# Editing a minibinder against a DUF4242 domain-containing protein

The target was a DUF4242 domain-containing protein from Rhodobacterales.

Target sequence: MKHWLAIHTYSNNETKREWQSPPESGPSTDEEFIRIGTFKNAKCLQQWMGTEDFFFCHWKAETEDDIYQALKELGSDMTLQTVVYESHRFVSAYKLTGEEIAYPPFKPLSE

Starting minibinder sequence: SFDKKVKEVLEELEKRLKAKPTVLLKTEDKGVYIFYASNGDTAVVLVDKRLGKIVVNINGESEVLEVSDNQ

The two are predicted to dock like this:
Amino acid sequence: MKHWLAIHTYSNNETKREWQSPPESGPSTDEEFIRIGTFKNAKCLQQWMGTEDFFFCHWKAETEDDIYQALKELGSDMTLQTVVYESHRFVSAYKLTGEEIAYPPFKPLSE
Amino acid sequence: SFDKKVKEVLEELEKRLKAKPTVLLKTEDKGVYIFYASNGDTAVVLVDKRLGKIVVNINGESEVLEVSDNQ
């Protein structure tokens, strides 16, 4: 499984308000949020949401399309637009495994 | 071409907003650009060349541009 940074923007101001406001029904705790973001081929591991017109999620999945399918199953593809970017190293103080850290393939600066 | 369309979109936003983008991420097939205009206007541009898709969000309203060979 690979790690991915997902960058989202909102479809409109109504969907931004919905994402940034507590729903009448839906996840109210981090445990519930993570549970509903868990799918057969993709899992949302973290979310970083601020006040801007974009926010970030961290996904674990094999392919980009596994993430897009998860977003579709969640219904989020109707309220968000998304691009995903592969991240080769994951290190977190919240999950220490003792495993050696990964290194991305080297690419020289722009040519 | 797709790359030309992306360039055209970014240049048009630079003119409209009188602002240069902050490039959050740019690879050969992905792009994320953020505009903050001095008048408070904002824009977010998402680019995915594999999907042929450009998303332009201006002041919270998104338009999806799907680019084909006929463009």

Every structure and outcome described here was computed, and none was measured.

## Trial 1. L51→K

We begin in a binder loop, where L51 rested against the target's Y68. With L51→K, predicted affinity stayed about level. The lysine kept the tyrosine contact and added a salt bridge to the target's D65. The cost of taking those charges out of water may have cancelled what the pairing gained. The starting sequence remained the working design.

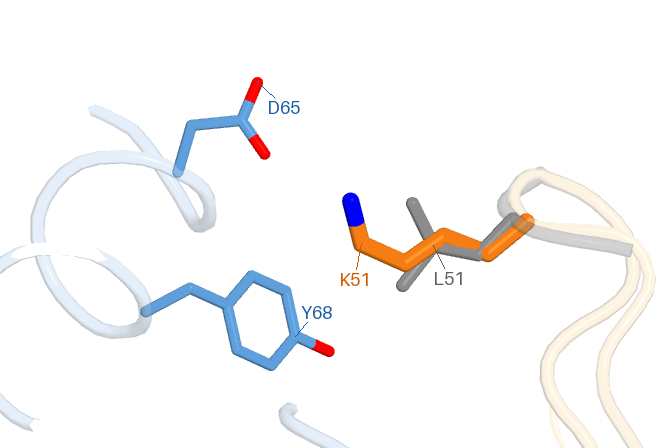
L51→K beside the target's D65 and Y68, with the old side chain in gray, the new one in orange and target residues in blue. The close-ups each come from a single predicted structure, whose polar contacts are dashed; only those that persist from model to model count as bonds in the text.

## Trial 2. L25→W

On the binder's first strand, L25 lay against the target's Y85. L25→W made a poorer predicted binder and was dropped. The complex could not be modelled with confidence, so we cannot say what the tryptophan touched. Its large ring may simply have been too much for the space.

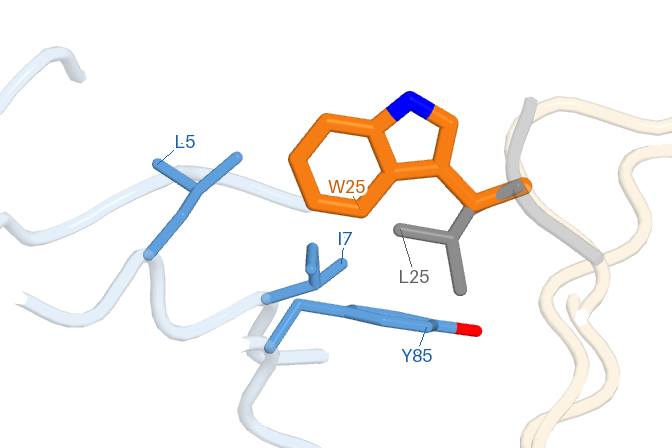
L25→W with the target's L5, I7 and Y85.

## Trial 3. L51→Q

Back in the loop, L51→Q replaced the leucine next to the target's Y68 with a neutral amide. Predicted affinity hardly moved. The glutamine both leaned on Y68 and hydrogen-bonded to it, but that bond perhaps only replaced one to water. The working design kept its leucine.

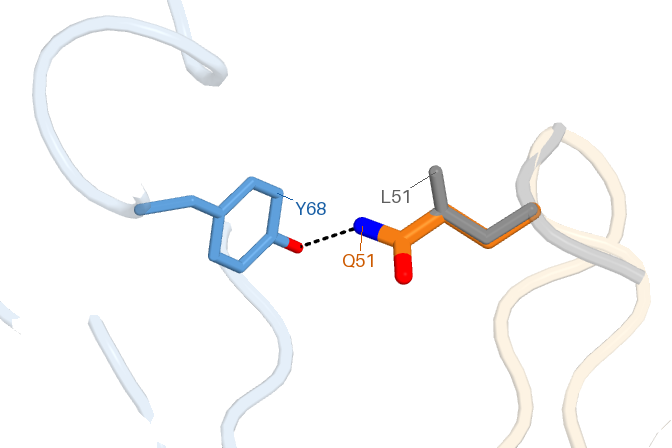
L51→Q beside the target's Y68.

## Trial 4. K30→D

K30, on the binder's second strand, formed a salt bridge with the target's E64 and touched its V83. K30→D reversed the charge. Predicted affinity fell steeply, and the edit was discarded. No reliable pose emerged, but a plausible reading is that the aspartate put negative charge near E64 while giving up the long chain that had reached V83.

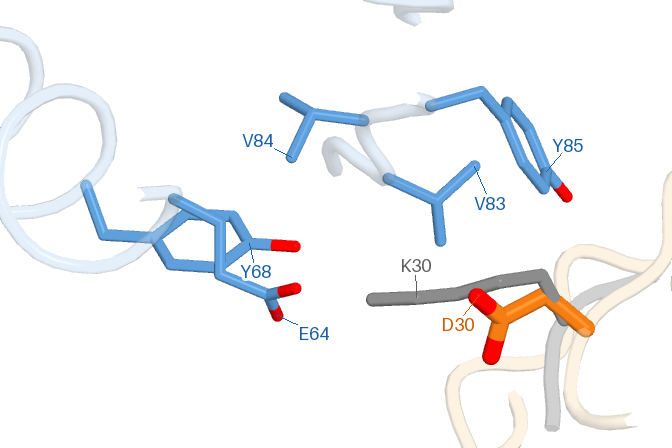
K30→D with the target's E64, Y68, V83, V84 and Y85.

## Trial 5. I34→Y

Farther along that strand, I34 sat against the target's F54. I34→Y gave neither a better nor a poorer predicted binder and was not kept. The tyrosine held on to F54 and hydrogen-bonded to the target's E52, but the binder's Y36 lost its own hold on E52. The binder's L24 also moved from the target's F56 to F54. Contacts seem to have been traded with little net gain.

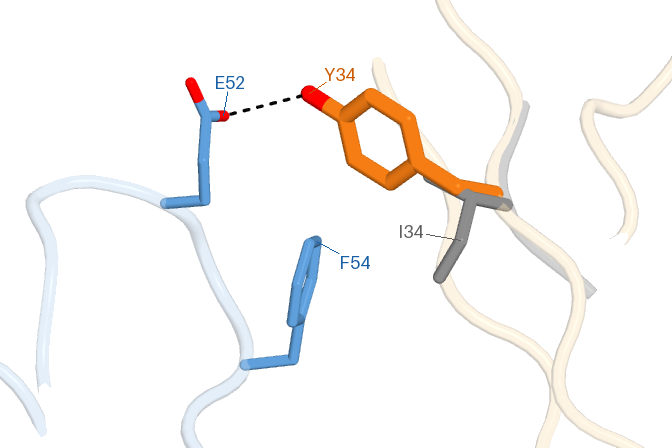
I34→Y beside the target's E52 and F54.

## Trial 6. L51→R

Next, L51→R put an arginine in place of the loop leucine that touched the target's Y68. This was a better predicted binder, and it became the working design. The arginine lay against Y68 and hydrogen-bonded both to it and to the backbone of the target's T82, while the binder's D48 came into contact with the target's V83.

Why would arginine help when lysine and glutamine had not? Its long chain ends in a flat, charged group that suits an aromatic neighbor and can donate hydrogen bonds in several directions, which may explain the difference.

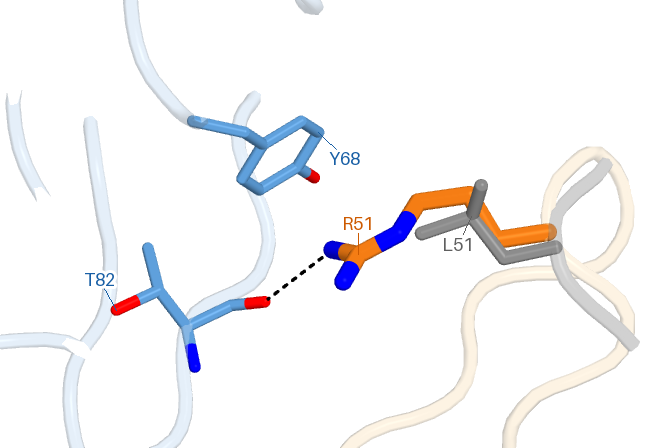
L51→R beside the target's Y68 and T82.

## Trial 7. I34→D

I34→D placed a small acid where the binder's isoleucine met the target's F54. Predicted affinity fell, so the isoleucine stayed. The aspartate still touched F54, but the binder's Y36 lost its hydrogen bond to the target's E52, and the binder's L24 again shifted from F56 to F54. Since tyrosine had caused similar shifts without harm, the likelier problem was a charge against an aromatic ring, with the acidic E52 nearby.

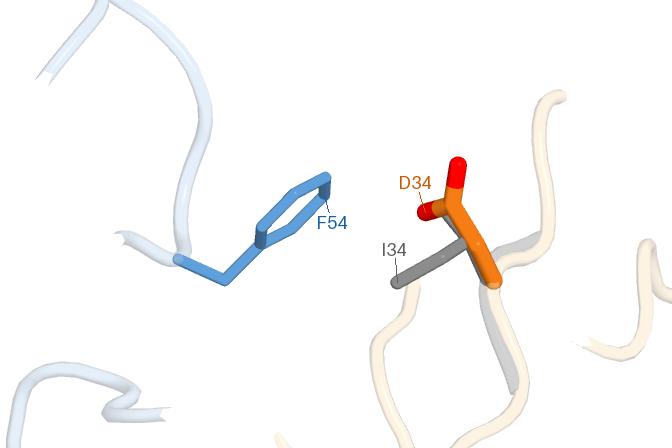
I34→D beside the target's F54.

## Trial 8. R50→A

The binder's loop residue R50 made salt bridges to the target's E64 and D65, both on a helix. R50→A cut it back to a methyl group. The result was a poorer predicted binder, which was set aside. Alanine made no lasting contact with the target, and the binder's R51 lost its bond to the target's T82 backbone. R50 probably both matched the acidic patch and steadied its own loop.

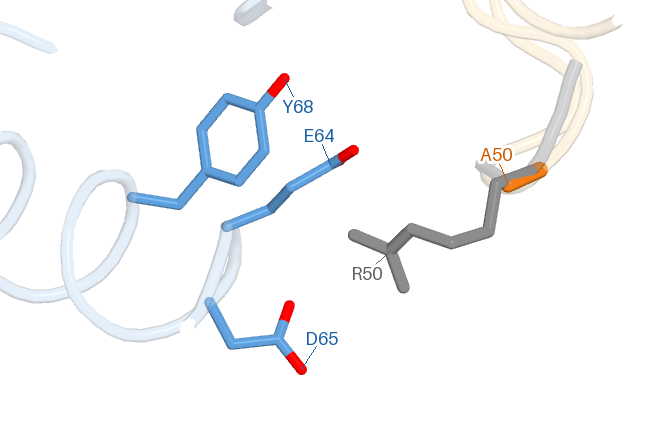
R50→A with the target's E64, D65 and Y68.

## Trial 9. R51→D

Next door, R51 engaged the target's Y68 and the backbone of T82. With R51→D, predicted affinity dropped, and the arginine was retained. The aspartate had no stable contact with the target. The binder's D48 also left the target's V83, and the binder's K53 lost its hydrogen bond to the target's Q81. A short acid presumably lacked the reach, and carried an unsuitable charge so near the target's E64 and D65.

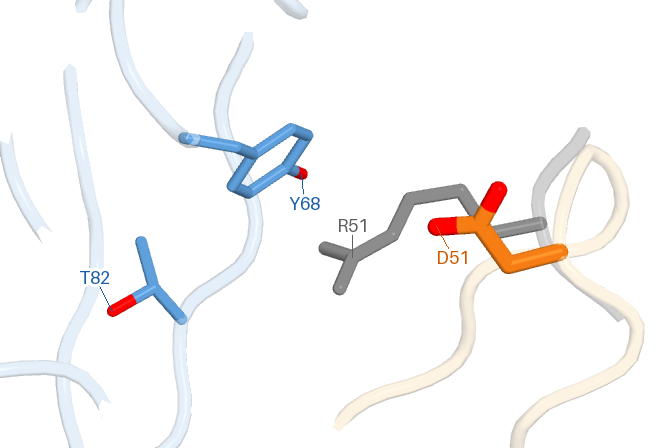
R51→D with the target's Y68 and T82.

## Trial 10. K53→L

On the binder's fourth strand, K53 hydrogen-bonded to the target's Q81. K53→L produced a poorer predicted binder and went no further. Leucine cannot make that bond, and it found no lasting contact in its place.

Elsewhere, the binder's D48 left the target's V83, while its L25 reached the target's I7 and its K30 and G31 engaged the target's Y85. Those additions apparently did not make up for the lost polar link.

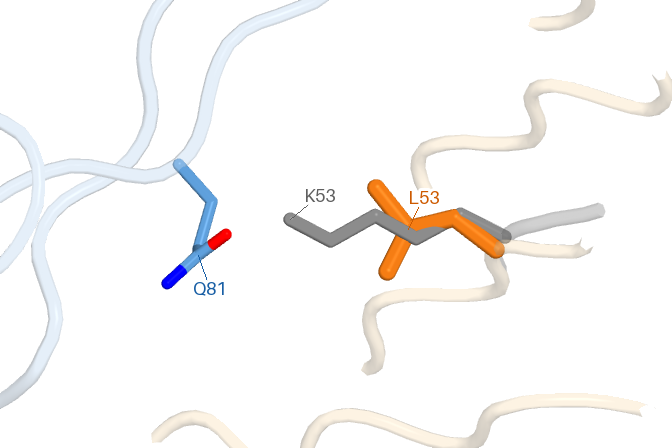
K53→L with the target's Q81.

## Trial 11. K30→L

We return to the binder's K30, which paired with the target's E64 and touched V83. K30→L removed its charge. Predicted affinity declined, and the lysine stayed. The leucine nestled against the target's V83 and Y85, but the salt bridge was gone. The binder's R50 also lost the target's D65, and its L46 lost the target's T82. Taken with the aspartate result, this suggests that the position needed positive charge, for which nonpolar contact was no substitute.

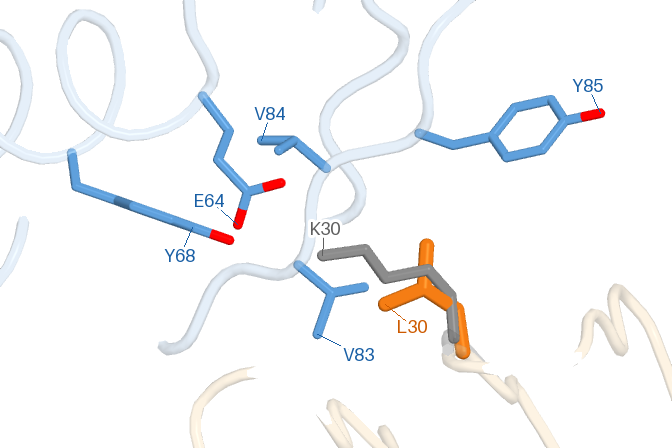
K30→L with the target's E64, Y68, V83, V84 and Y85.

## Trial 12. R51→W

R51→W exchanged the arginine that contacted the target's Y68 and T82 for a large aromatic residue. It was a poorer predicted binder and was not carried forward. Tryptophan still lay against Y68, but the hydrogen bonds vanished, as did the contact between the binder's D48 and the target's V83. As with the original leucine, merely covering the tyrosine seemed to offer less than arginine did.

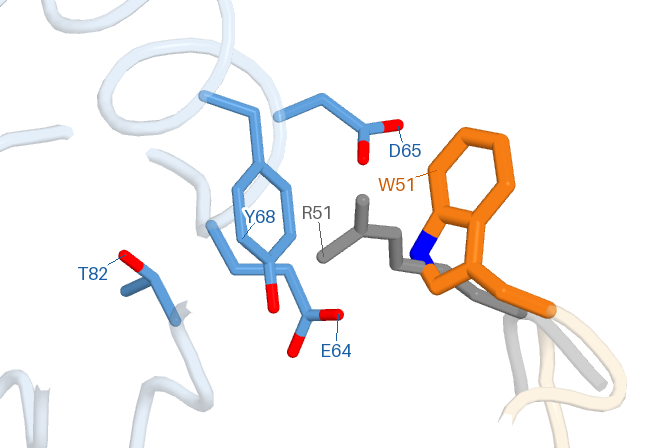
R51→W with the target's E64, D65, Y68 and T82.

## Trial 13. D48→M

D48, on the binder's third strand, hydrogen-bonded to the target's Y68 and touched V83, while sitting near the like-charged E64. After D48→M, predicted affinity fell, so the aspartate remained. Methionine kept only V83. The binder's R50 lost its salt bridges to the target's E64 and D65, and its R51 lost the bond to T82, although the binder's L25, K30 and G31 gained the same contacts as in trial 10.

The aspartate may have been holding the arginine loop in position, a role worth more than relief from the nearby like charge.

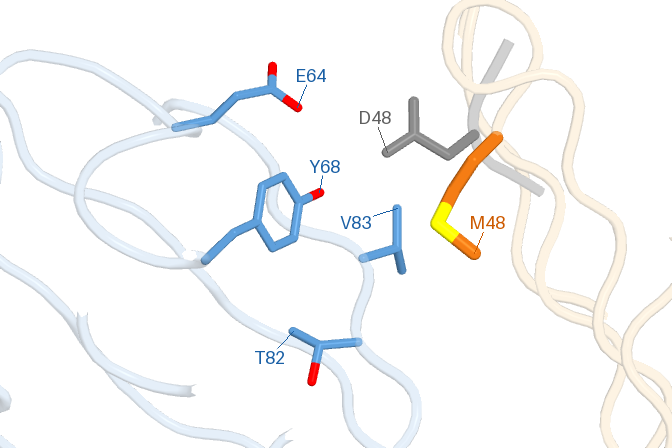
D48→M with the target's E64, Y68, T82 and V83.

## Trial 14. T42→V

Also on the third strand, the binder's T42 hydrogen-bonded to the target's D53. T42→V swapped its hydroxyl for a methyl group. That made a poorer predicted binder, and the working design was unchanged. Valine only grazed D53. The binder's D48 drew away from the target's E64 and V83, and the extra contacts to the target's I7 and Y85 appeared again. With size nearly unchanged, the loss probably reflected the target aspartate's need for a polar partner.

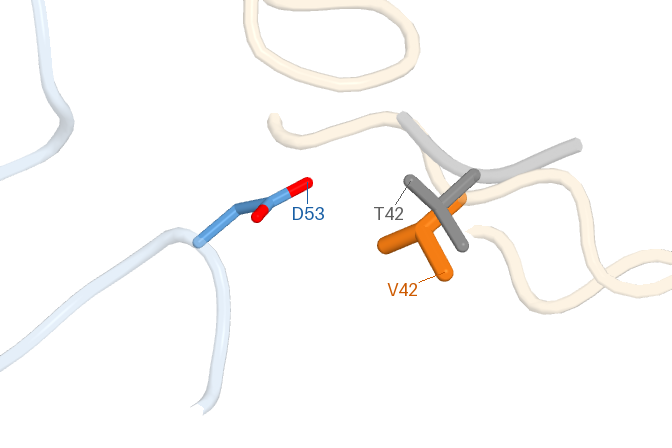
T42→V beside the target's D53.

## Trial 15. V64→A

On the binder's fifth strand, V64 rested against the target's Q81. V64→A lowered predicted affinity and was discarded. Alanine no longer made steady contact, and nothing else changed at the interface. The valine's branched side chain was probably needed to cover that part of the glutamine.

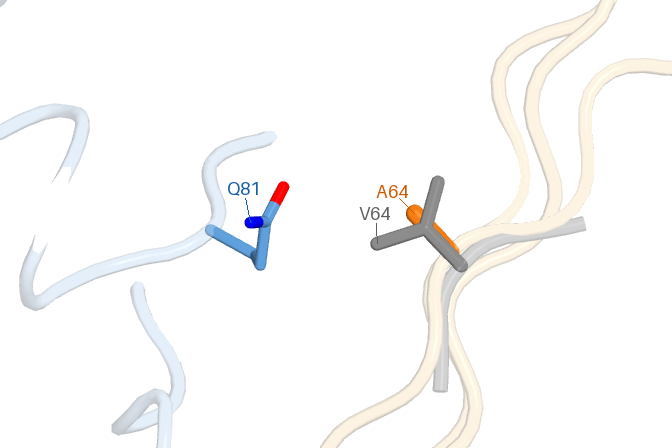
V64→A with the target's Q81.

## Trial 16. T42→K

T42→K put a long, basic side chain where the binder's threonine hydrogen-bonded to the target's D53. Predicted affinity rose sharply, and this became the working design. The lysine lay along D53 and formed a salt bridge with it. The gain came despite the nearby positive charge of the target's K16, and despite the binder's R51 losing its bond to the target's T82 backbone.

Valine had done worse than threonine here, and lysine far better. That order suggests the site rewarded a side chain for how well it complemented the acid.

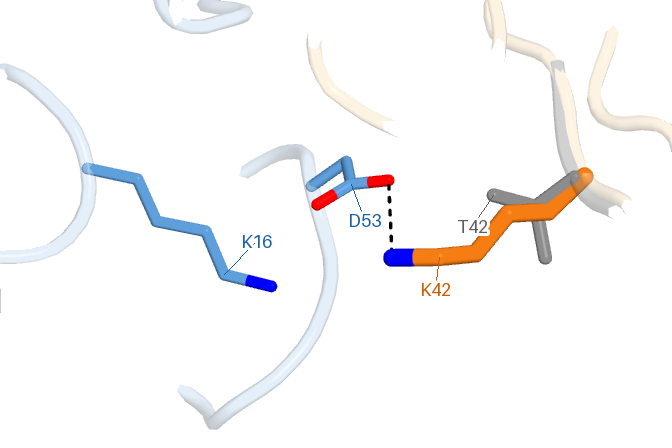
T42→K beside the target's K16 and D53.

## Trial 17. K4→R

K4, in the binder's first helix, had no steady contact with the target. K4→R left predicted affinity essentially unchanged and was not adopted. The arginine also stayed clear of the target, as one might expect of a conservative swap away from the interface. The binder's K30 gained a hydrogen bond to the backbone of the target's V84, with no evident benefit.

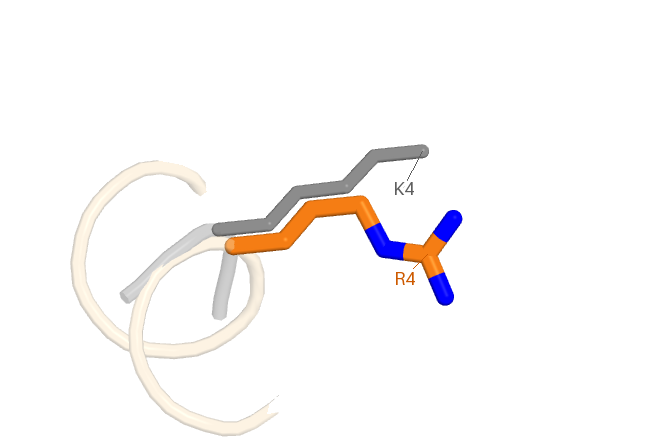
K4→R, with no target residue close enough to be drawn.

## Trial 18. L46→I

The binder's L46, on the third strand, touched the target's T9, Q81, T82 and V83. Its isomer, introduced by L46→I, gave a poorer predicted binder, so the leucine stayed. Isoleucine kept T9 and V83 but missed Q81 and T82, and the binder's N57 lost a hydrogen bond to the target's T9. New contacts from the binder's L24 and L25 to the target's F54 and I7 did not compensate. Branching closer to the backbone probably fitted this site less well.

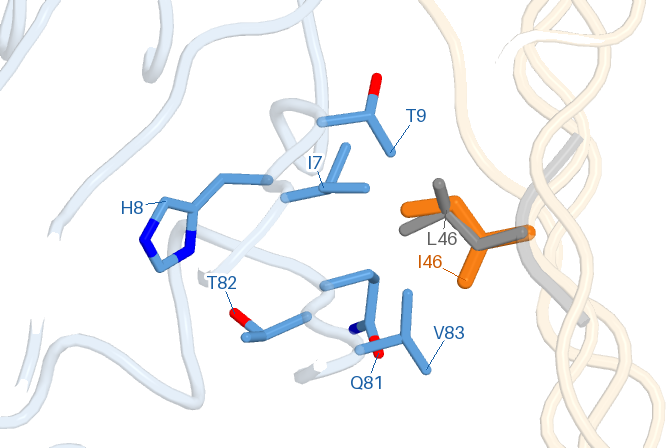
L46→I with the target's I7, H8, T9, Q81, T82 and V83.

## Trial 19. L25→V

L25→V shortened the first-strand leucine that lay against the target's Y85. Predicted affinity held about steady, and the edit was not kept. Valine only brushed the target's I7 and Y85, while the binder's K30 gained a hydrogen bond to the target's V84 backbone. Set beside the tryptophan result, this suggests that the position tolerated a smaller side chain more readily than a much larger one.

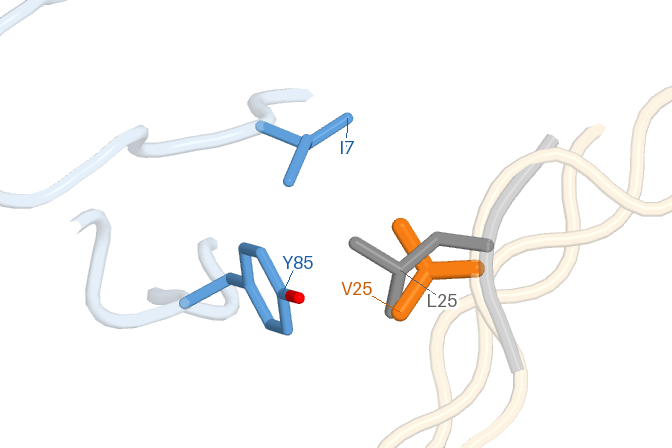
L25→V with the target's I7 and Y85.

## What this target wants from a binder

The best design overall came from trial 16 and carried T42→K/L51→R. It was a far better predicted binder than the start, and its interface was modelled with confidence.

Final sequence: SFDKKVKEVLEELEKRLKAKPTVLLKTEDKGVYIFYASNGDKAVVLVDKRRGKIVVNINGESEVLEVSDNQ

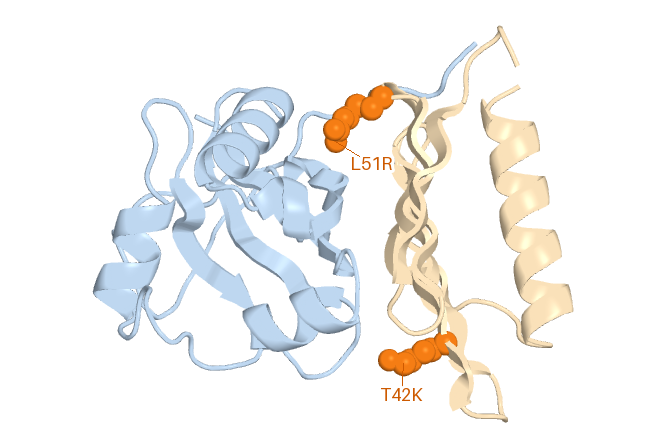
The whole final complex, with the target in pale blue, the binder in pale orange and the side chains changed by T42→K/L51→R as orange spheres.

So what did the predictions favor? Above all, they favored positive charge facing the target's acids: binder K42 at D53, K30 at E64, and R50 at E64 and D65. Arginine did best at binder position 51, although in the final model it only rested against the target's Y68, so its earlier hydrogen bonds may not be the whole explanation. Polar partners were also preferred at binder D48, for the target's Y68, and at binder K53, for its Q81.

Across the target's strands, the predictions favored well-fitted hydrophobic side chains: leucine at binder position 46 against T9 and Q81 through V83, valine at 64 against Q81, and isoleucine or tyrosine at 34 against F54. Leucine or valine served at 25, near the target's Y85. The binder's N57, G60 and S62 hydrogen-bonded to the target's backbone at Y10, N13 and S11, respectively, but were never edited, so their importance remains untested.

The predictions argued against aspartate at binder positions 30, 34 and 51, tryptophan at 25 and 51, and trimming 50 or 64 to alanine. They also disfavored nonpolar replacements at 30, 42, 48 and 53, even when new contacts appeared elsewhere.